Nanobody variants against UPF0102 protein AZKH_3739

The nanobody covered one face of a helix near the N-terminus of its target, the betaproteobacterial UPF0102 protein AZKH_3739, along with a neighboring strand and loop. This surface mixed small and nonpolar residues with charged ones. All structures and binding outcomes described here were computed, and none was measured experimentally.

Target sequence: MREEKGNTGAGIVDPARGAKQARGKAAEMLAERFLSSRGVTTIARNVRCRGGEVDLICFDRGAVVFVEVRLRTNPRFGGAAASITATKRRRIELAARWWLYGAGRRHAERPCRFDAILLSSLDEDGIDWIRGAFDACFA

Starting nanobody: QVQLQESGGGLVQAGGSLRLSCKASGIIFGIRLMTWYRQAPGKERELVALILKSGLPFTVDSVKGRFTISRDNVQNTVYLEMNNLKPEDTAVYYCNAPDLERNRDYWGQGTQVTVSS

The two are predicted to dock like this:
């Protein structure tokens, strides 16, 4: 199977890189469906700014929820809060602030929180929803 | 081990249609996601569409509205219906199934789709 990978010299695209993209998209689709089934509505997806990114922005009973989606392939590691690095937290907070000052301005006065969705597999049985996975400091 | 077999490729005129099939056989535990990729000559392999075990589909913007992905979980077969084909759709189309538990990807041998102008 791997012998059939394309070979384009210095610009060779590894098929494993493409497969990682598909797995990430699948994880986000599952997280969104899971949250939707619990009344949590997606407002925006894959919001990016300079230095920041957030996977999903949702609305839950009056609150704006910024959601990190992680596909976890090693069960030895702890929960989502333990696996979200300080750098990742800062990137999510930056994107959240950027969005609230721009496209999401109509939601700027709402309470907000930061959640994580951990998937241990690409199906509904492996979803772990961590509400309030970390605190954020808004000025 | 999982084996993936693509079929349904061929030569078609612009505006035409083709239906690709990908049948999975062997030990198929842990397969939750089936995908179609394509690679045009001199270009990088790119995602075209994916479908979850539940049947929830996704297609990339460049083929949205023209391509439809579906699956038959009883036959372990994934289909890519391609309508209104354009010369830029010319590529080798590959079926892929990731196995996250074994940190492996399974790939088919590919099927050529050629769209003449």
């Amino acid at each position: 199977m791997r012998e059939e990978k394309g070979n384009t010299g210095a610009g060779i695209v590894d098929p494993a890189r493409g497969a990682k993209q598909a797995r990430g998209k699948a994880a986000e689709m599952l997280a969104e469906r899971f949250l939707s089934s619990r009344g949590v509505t997606t407002i925006a997806r894959n919001v990016r700014c300079r230095g920041g990114e957030v996977d999903l922005i949702c609305f839950d009973r009056g609150a704006v929820v910024f959601v990190e989606v992680r596909l976890r392939t090693n069960p030895r590691f702890g929960g989502a809060a333990a696996s979200i690095t300080a750098t990742k937290r800062r990137r999510i907070e930056l994107a959240a602030r950027w969005w609230l000052y721009g496209a999401g301005r109509r939601h700027a006065e709402r309470p907000c929180r930061f959640d994580a969705i951990l998937l241990s597999s690409l199906d509904e049985d492996g979803i772990d929803w961590i509400r309030g996975a970390f605190d954020a400091c808004f000025a | 081990q999982v084996q993936l077999q693509e079929s349904g490729g061929g030569l078609v005129q612009a505006g035409g249609s083709l239906r690709l099939s990908c049948k999975a056989s062997g030990i198929i535990f842990g397969i939750r996601l089936m995908t179609w990729y394509r690679q045009a000559p001199g270009k990088e392999r790119e995602l075209v569409a994916l479908i979850l075990k539940s049947g929830l589909p996704f297609t990339v913007d460049s083929v949205k509205g023209r391509f439809t992905i579906s699956r038959d979980n009883v036959q372990n077969t994934v289909y890519l219906e391609m309508n209104n084909l354009k010369p830029e759709d010319t590529a080798v189309y590959y079926c892929n199934a990731p196995d996250l538990e074994r940190n492996r990807d399974y790939w088919g041998q590919g099927t050529q789709v050629t769209v003449s102008s």

Residues are numbered sequentially along each chain, not by an antibody scheme. In the starting model, binder Leu33, Leu50, Leu52, Leu56 and Phe58 covered a patch formed by target Ala22, Lys25, Ala26, Met29 and Leu30. Binder Arg32 and Asp105 made salt bridges with target Asp123 and Arg23, respectively, while the framework lay against the start of the helix. Each variant was made from, and compared with, the best design so far, called the template.

1. Three binder swaps came together: Ser54 to Arg and Phe58 to Leu in CDR2, and Leu100 to Lys in CDR3. Ser54 had no lasting contact, Phe58 rested on target Lys25 and Met29, and Leu100 touched target Arg23, Leu71 and Leu122. The modelled interface deteriorated sharply, and the nanobody could not be placed reliably. A lysine between nonpolar residues and a positive arginine may have been costly, but its effect could not be separated from the others.

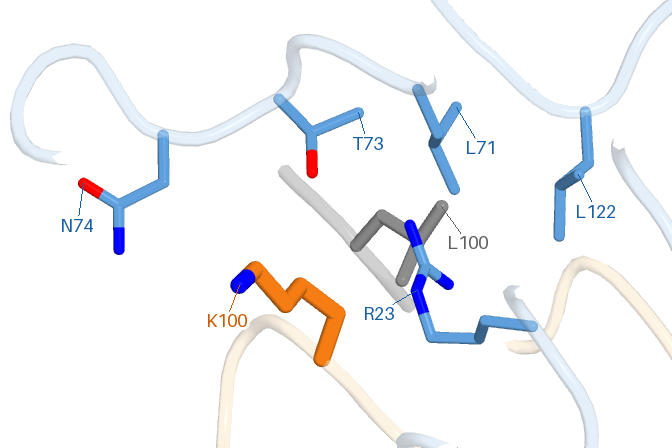
Binder Leu100 to Lys near target Arg23, Leu71 and Leu122, with the old side chain gray, the new one orange and target residues blue. These views use one predicted model apiece and draw its polar contacts as dashes; some don't hold up in repeat predictions, and the text doesn't count them.

2. Binder Leu50 to Gly removed a CDR2 side chain that lay against target Ala22, Lys25 and Met29. Predicted binding was essentially unchanged, and the template was kept. Glycine made no stable contact, but the pose shifted: binder Leu47, Leu56 and Phe58 reached target Gln21, Arg33 and Ala26, respectively, while binder Leu52 left that alanine. The new contacts may have offset the losses.

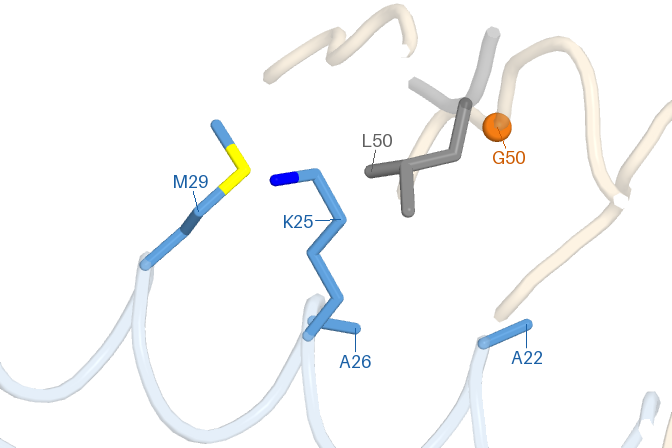
Binder Leu50 to Gly, with target Ala22, Lys25, Ala26 and Met29.

3. Binder Pro98 to Tyr changed a CDR3 residue that touched target Arg23. The modelled interface improved, and this variant became the template. In a shifted pose, the tyrosine contacted both target Arg23 and Leu122, while binder Leu100 left those two for target Ser121. The aromatic ring probably suited the site because it offered a broad surface to both the arginine and the leucine.

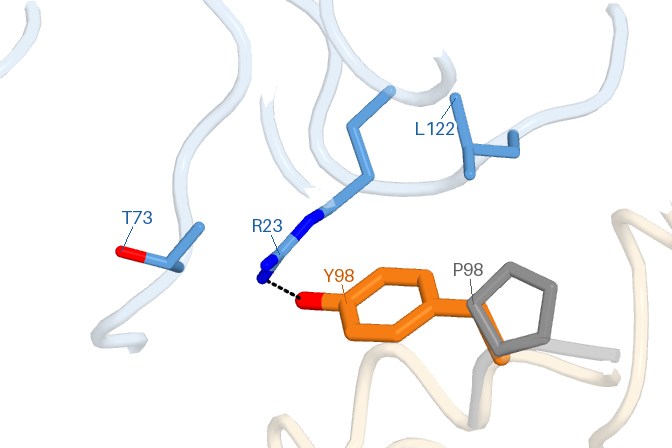
Binder Pro98 to Tyr, with target Arg23, Thr73 and Leu122.

4. Binder Asn103 to Asp put a negative charge on a CDR3 residue that had been hydrogen-bonded to target Arg23. Predicted binding stayed about level, so the swap was not kept. The aspartate formed a salt bridge with that arginine and touched target Thr73, while binder Leu47 lost target Gln21. The cost of stripping water from a charged group may have cancelled the benefit of pairing it.

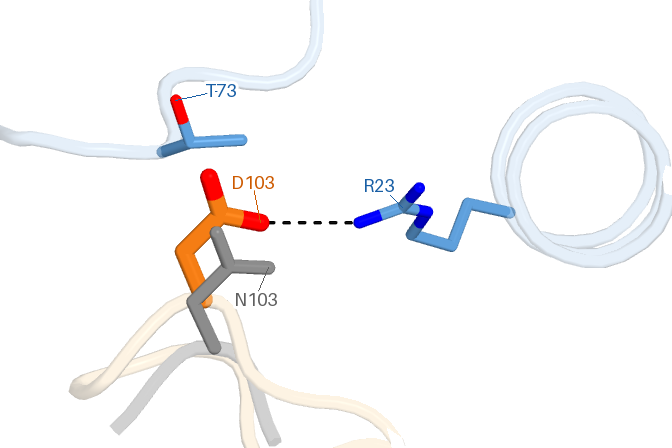
Binder Asn103 to Asp beside target Arg23 and Thr73.

5. Binder Ser54 to Val altered a CDR2 position with no consistent target contact. The swap was predicted to boost binding and joined Tyr98 in the template. Valine only grazed target Leu30, Arg33 and Asp123, and binder Leu52 regained a contact with target Ala26 that it had lost in variant 3. A compact nonpolar side chain may have helped settle the loop against the edge of the patch.

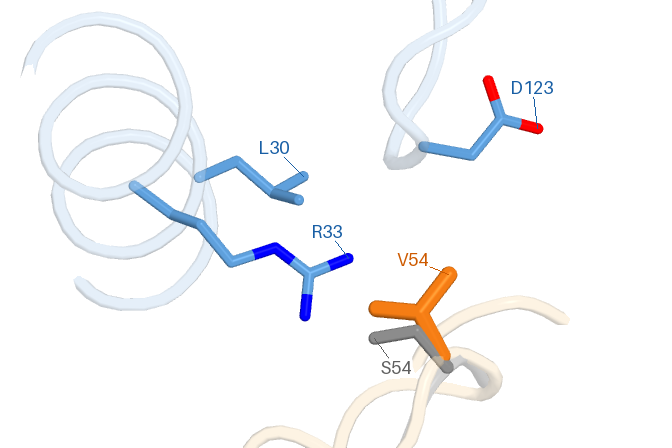
Binder Ser54 to Val, with target Leu30, Arg33 and Asp123.

6. The binder's CDR2 received Leu50 to His, Leu52 to Phe and Leu56 to Ser. Leu50 had touched target Ala22, Lys25 and Met29; Leu52, target Ala26 and Leu30; and Leu56, target Met29 and Arg33. Predicted binding was far weaker, with no dependable placement of the nanobody. Two polar residues and a bulky ring probably matched this largely nonpolar face poorly, although the variant did not show which swap mattered most.

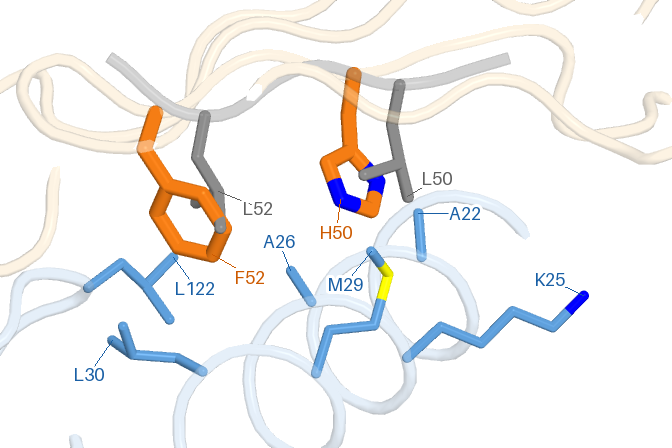
Binder Leu50 to His and Leu52 to Phe, with target Ala22, Lys25, Ala26, Met29 and Leu30.

7. Binder Asn103 to Gln lengthened a side chain that hydrogen-bonded to target Arg23 and leaned on target Thr73. The swap was computed to be roughly neutral and was not carried forward. Glutamine bonded to the threonine instead, and binder Tyr98 lost its own hydrogen bond to the arginine. As in variant 4, the exact polar pairing here seemed to matter little.

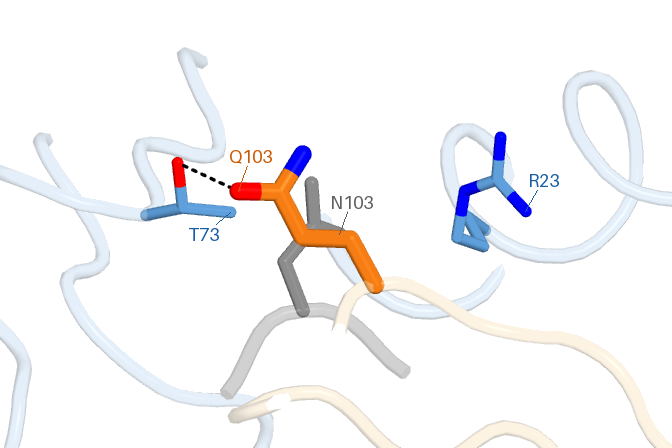
Binder Asn103 to Gln beside target Arg23 and Thr73.

8. This variant combined binder Leu52 to Val, Phe58 to Thr and Tyr98 to Gln. Leu52 had contacted target Ala26 and Leu30, Phe58 had covered target Lys25 and Met29, and Tyr98 had spanned target Arg23 and Leu122. The combination was computed to be strongly unfavorable, leaving the binding geometry uncertain. All three swaps removed nonpolar surface, which plausibly loosened CDR2 and CDR3 at once.

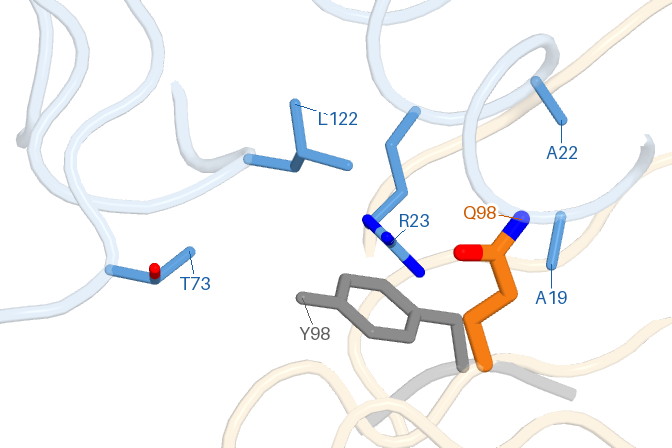
Binder Tyr98 to Gln, with target Ala22, Arg23 and Leu122.

9. Binder Leu52 to Phe, this time alone, enlarged the residue facing target Ala26 and Leu30. The modelled interface deteriorated. The ring kept both contacts and added target Met29, but binder Leu50 lost that methionine and binder Leu33 lost target Arg23. Phenylalanine may have gained its extra surface by unsettling its neighbors. The decline was smaller than in variant 6, suggesting that the other swaps there had also contributed.

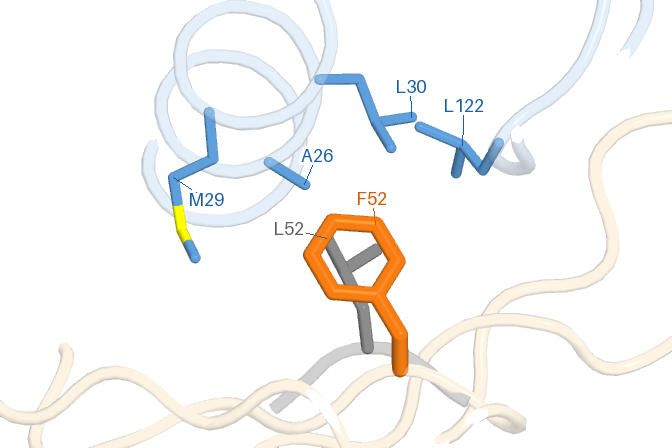
Binder Leu52 to Phe, with target Ala26, Met29 and Leu30.

10. Binder Thr35 to His changed a CDR1 residue in marginal contact with target Ala22. This was predicted to diminish binding. Histidine made no better contact with the alanine, and although some contacts appeared elsewhere, binder Leu47 and Leu50 lost target Gln21 and Lys25, respectively. The larger polar ring may have disturbed nearby packing while adding little of its own.

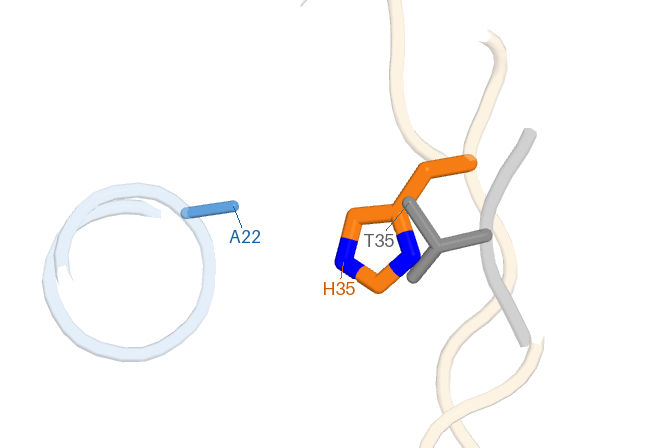
Binder Thr35 to His beside target Ala22.

11. Binder Val54 to Met came with two CDR3 swaps, Glu101 to Trp and Asp105 to Tyr. Val54 had brushed target Leu30, Arg33 and Asp123, Glu101 had no regular partner, and Asp105 only skimmed target Ala19 and Arg23 in this template. Predicted binding was weaker. Methionine pressed against the valine's three neighbors and target Glu124, tyrosine touched target Ala19 and hydrogen-bonded to target Arg23, and tryptophan found no lasting contact. The pose also shifted, separating binder Leu33 from target Leu122 and binder Leu52 from target Leu30. These nonpolar losses may have outweighed the gains.

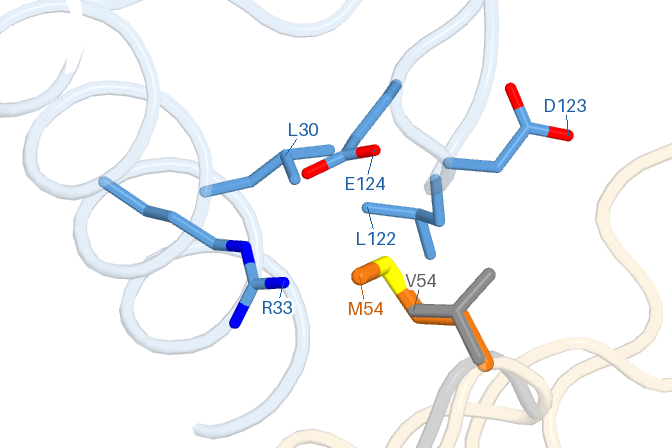
Binder Val54 to Met near target Leu30, Arg33, Asp123 and Glu124, with the old binder laid onto the new pose.

12. Binder Leu33 to Gly in CDR1 accompanied Leu52 to Tyr and Phe58 to Pro. Leu33 had sat against target Arg23, Ala26 and Leu122, Leu52 against target Ala26 and Leu30, and Phe58 against target Lys25 and Met29. The modelled interface deteriorated severely, and no trustworthy pose emerged. A gap left by glycine, crowding by tyrosine and backbone strain from proline were all possible causes.

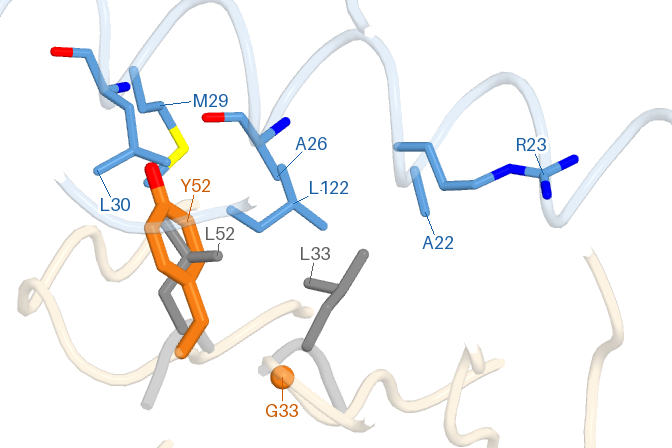
Binder Leu52 to Tyr and Leu33 to Gly near target Arg23, Ala26, Leu30 and Leu122, with the variant laid onto the template's pose.

13. Binder Leu56 to Asn placed an amide where the CDR2 leucine met target Met29 and Arg33. The swap was computed to be unfavorable. Asparagine still touched the methionine but no longer reached the arginine. Because the two side chains are fairly close in size, the likely cause was the loss of nonpolar surface against these long target residues.

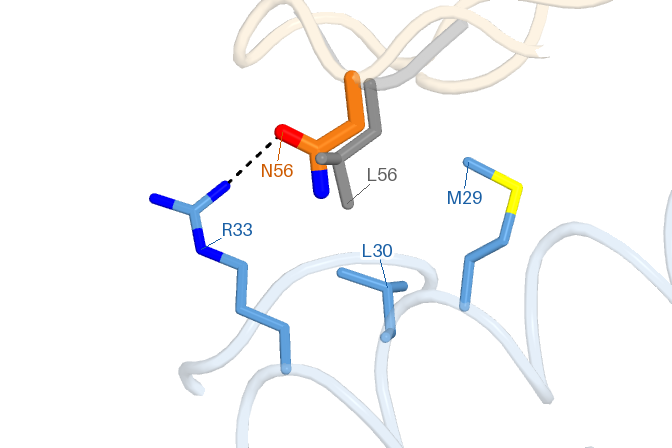
Binder Leu56 to Asn, with target Met29, Leu30 and Arg33.

14. Each binder CDR took one swap: Phe29 to Glu, Pro57 to Thr and Leu100 to Pro. Phe29 had no persistent contact, Pro57 just reached target Met29, and Leu100 lay on target Leu71, Thr73 and Ser121. Predicted binding was stronger, and all three swaps entered the template. Glutamate stayed out of the interface, threonine kept the faint contact, and the new proline retained only target Ser121, while binder Leu56 gained target Leu30. These contacts did not clearly explain the gain. Altered loop shape or stiffness may have helped, but no single swap could be credited.

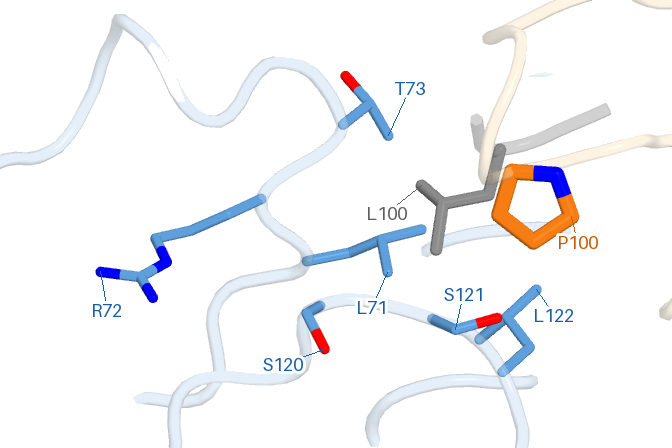
Binder Leu100 to Pro, with target Leu71, Thr73 and Ser121.

15. Binder Arg32 to Lys in CDR1 was combined with Arg102 to Leu and Asn103 to Asp in CDR3. Arg32 had touched target Leu122 and paired with target Asp123, Arg102 had no stable partner, and Asn103 rested on target Thr73. The modelled interface was about as good as before, and the template stood. Lysine kept the salt bridge and hydrogen-bonded to target Ser121, leucine remained unengaged, and aspartate again paired with target Arg23. Conserving the positive charge may have been enough, and the added salt bridge again brought no evident gain.

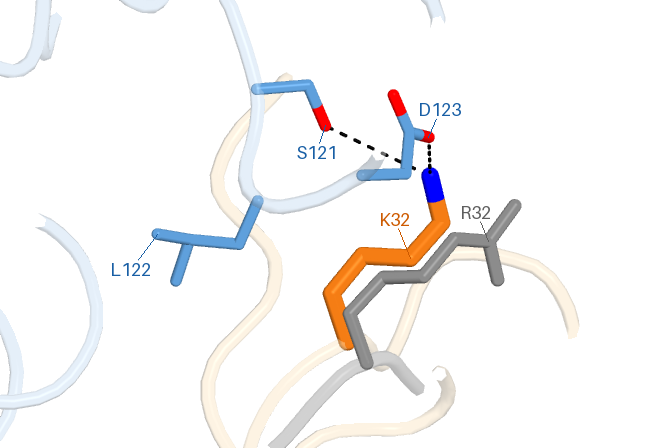
Binder Arg32 to Lys, with target Ser121, Leu122 and Asp123.

16. The binder swaps were Arg32 to Trp, Tyr98 to Arg and Asp105 to Tyr. Arg32 and Asp105 had formed salt bridges with target Asp123 and Arg23, respectively, and Tyr98 had lain against target Arg23 and Leu122. Together they were predicted to diminish binding greatly, and the complex could not be modelled with confidence. Removing both salt bridges while placing a positive charge near the target arginine probably spoiled the charge match, though the individual effects were unresolved.

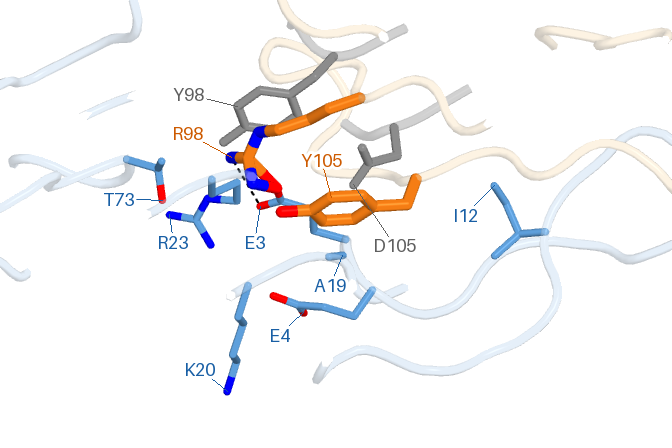
Binder Asp105 to Tyr and Tyr98 to Arg, with target Ala19, Lys20, Arg23 and Thr73.

17. Binder Leu33 to Tyr enlarged the CDR1 residue seated among target Ala22, Arg23, Ala26 and Leu122. Predicted binding was much weaker. Tyrosine kept all these neighbors and added a hydrogen bond to the backbone of target Arg23. Binder Leu52 gained target Met29, but binder Val54 and Leu56 lost target Asp123 and Leu30, respectively. The ring may have been too large for this central site, although the contacts alone did not account for so large a decline.

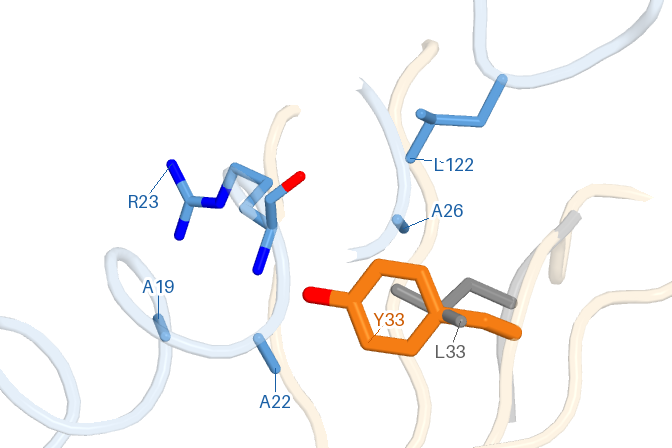
Binder Leu33 to Tyr, with target Ala22, Arg23, Ala26 and Leu122.

18. Binder Phe58 to Ser removed the ring that covered target Lys25 and Met29. Predicted binding hardly moved, and the template was retained. Serine kept only the methionine contact. The ring therefore seemed dispensable in this template, which cautioned against blaming its loss for the declines in variants 1, 8 and 12.

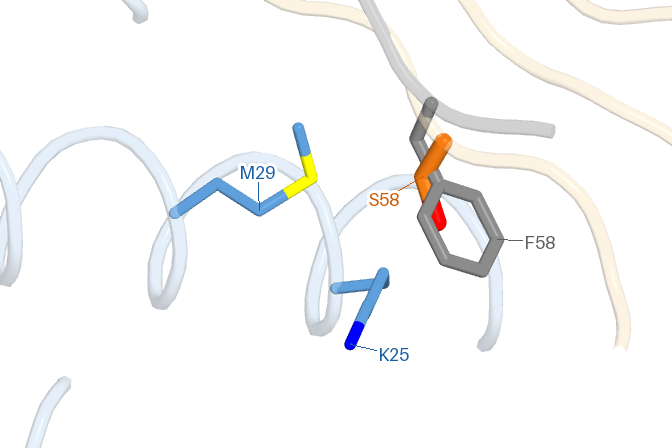
Binder Phe58 to Ser beside target Lys25 and Met29.

The best design was variant 14, carrying Phe29 to Glu, Ser54 to Val, Pro57 to Thr, Pro98 to Tyr and Leu100 to Pro. Its interface was modelled with confidence, and its predicted binding was far stronger than that of the starting nanobody.

Final nanobody: QVQLQESGGGLVQAGGSLRLSCKASGIIEGIRLMTWYRQAPGKERELVALILKVGLTFTVDSVKGRFTISRDNVQNTVYLEMNNLKPEDTAVYYCNAYDPERNRDYWGQGTQVTVSS

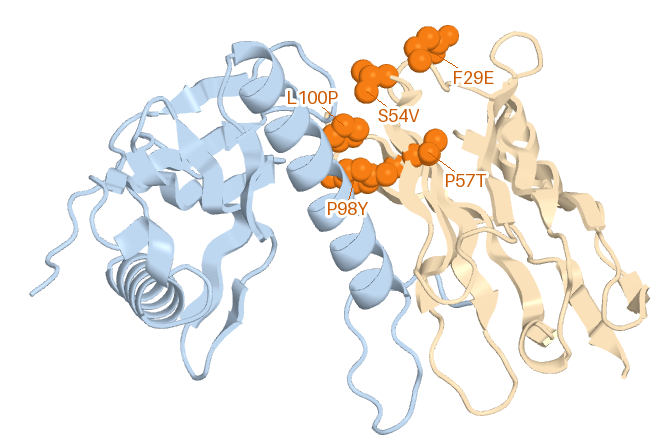
The final complex, with the target pale blue, the binder pale orange and the side chains that differ from the start shown as orange spheres.

Against this target, the predictions favored medium-sized nonpolar side chains along the helix: leucine at binder positions 33, 52 and 56, facing the stretch from target Ala22 to Arg33, with valine at 54 and a small threonine at 35. They also favored tyrosine at binder position 98, spanning target Arg23 and Leu122. The best model kept a positive residue at 32 opposite target Asp123, an aspartate at 105 opposite target Arg23, and framework contacts through binder Tyr37, Arg45, Leu47 and Trp107, though none of these was tested alone. Binder Glu29, Thr57 and Pro100 were favored only as a set.

Binder positions 50, 58 and 103 tolerated the single swaps tried there. The predictions argued against bulky rings at 33, 35 and 52, a polar residue at 56, and replacing several nonpolar contacts or charge pairs at once. They did not reliably reward extra hydrogen bonds or salt bridges, and appeared to favor side chains that fitted without displacing their neighbors.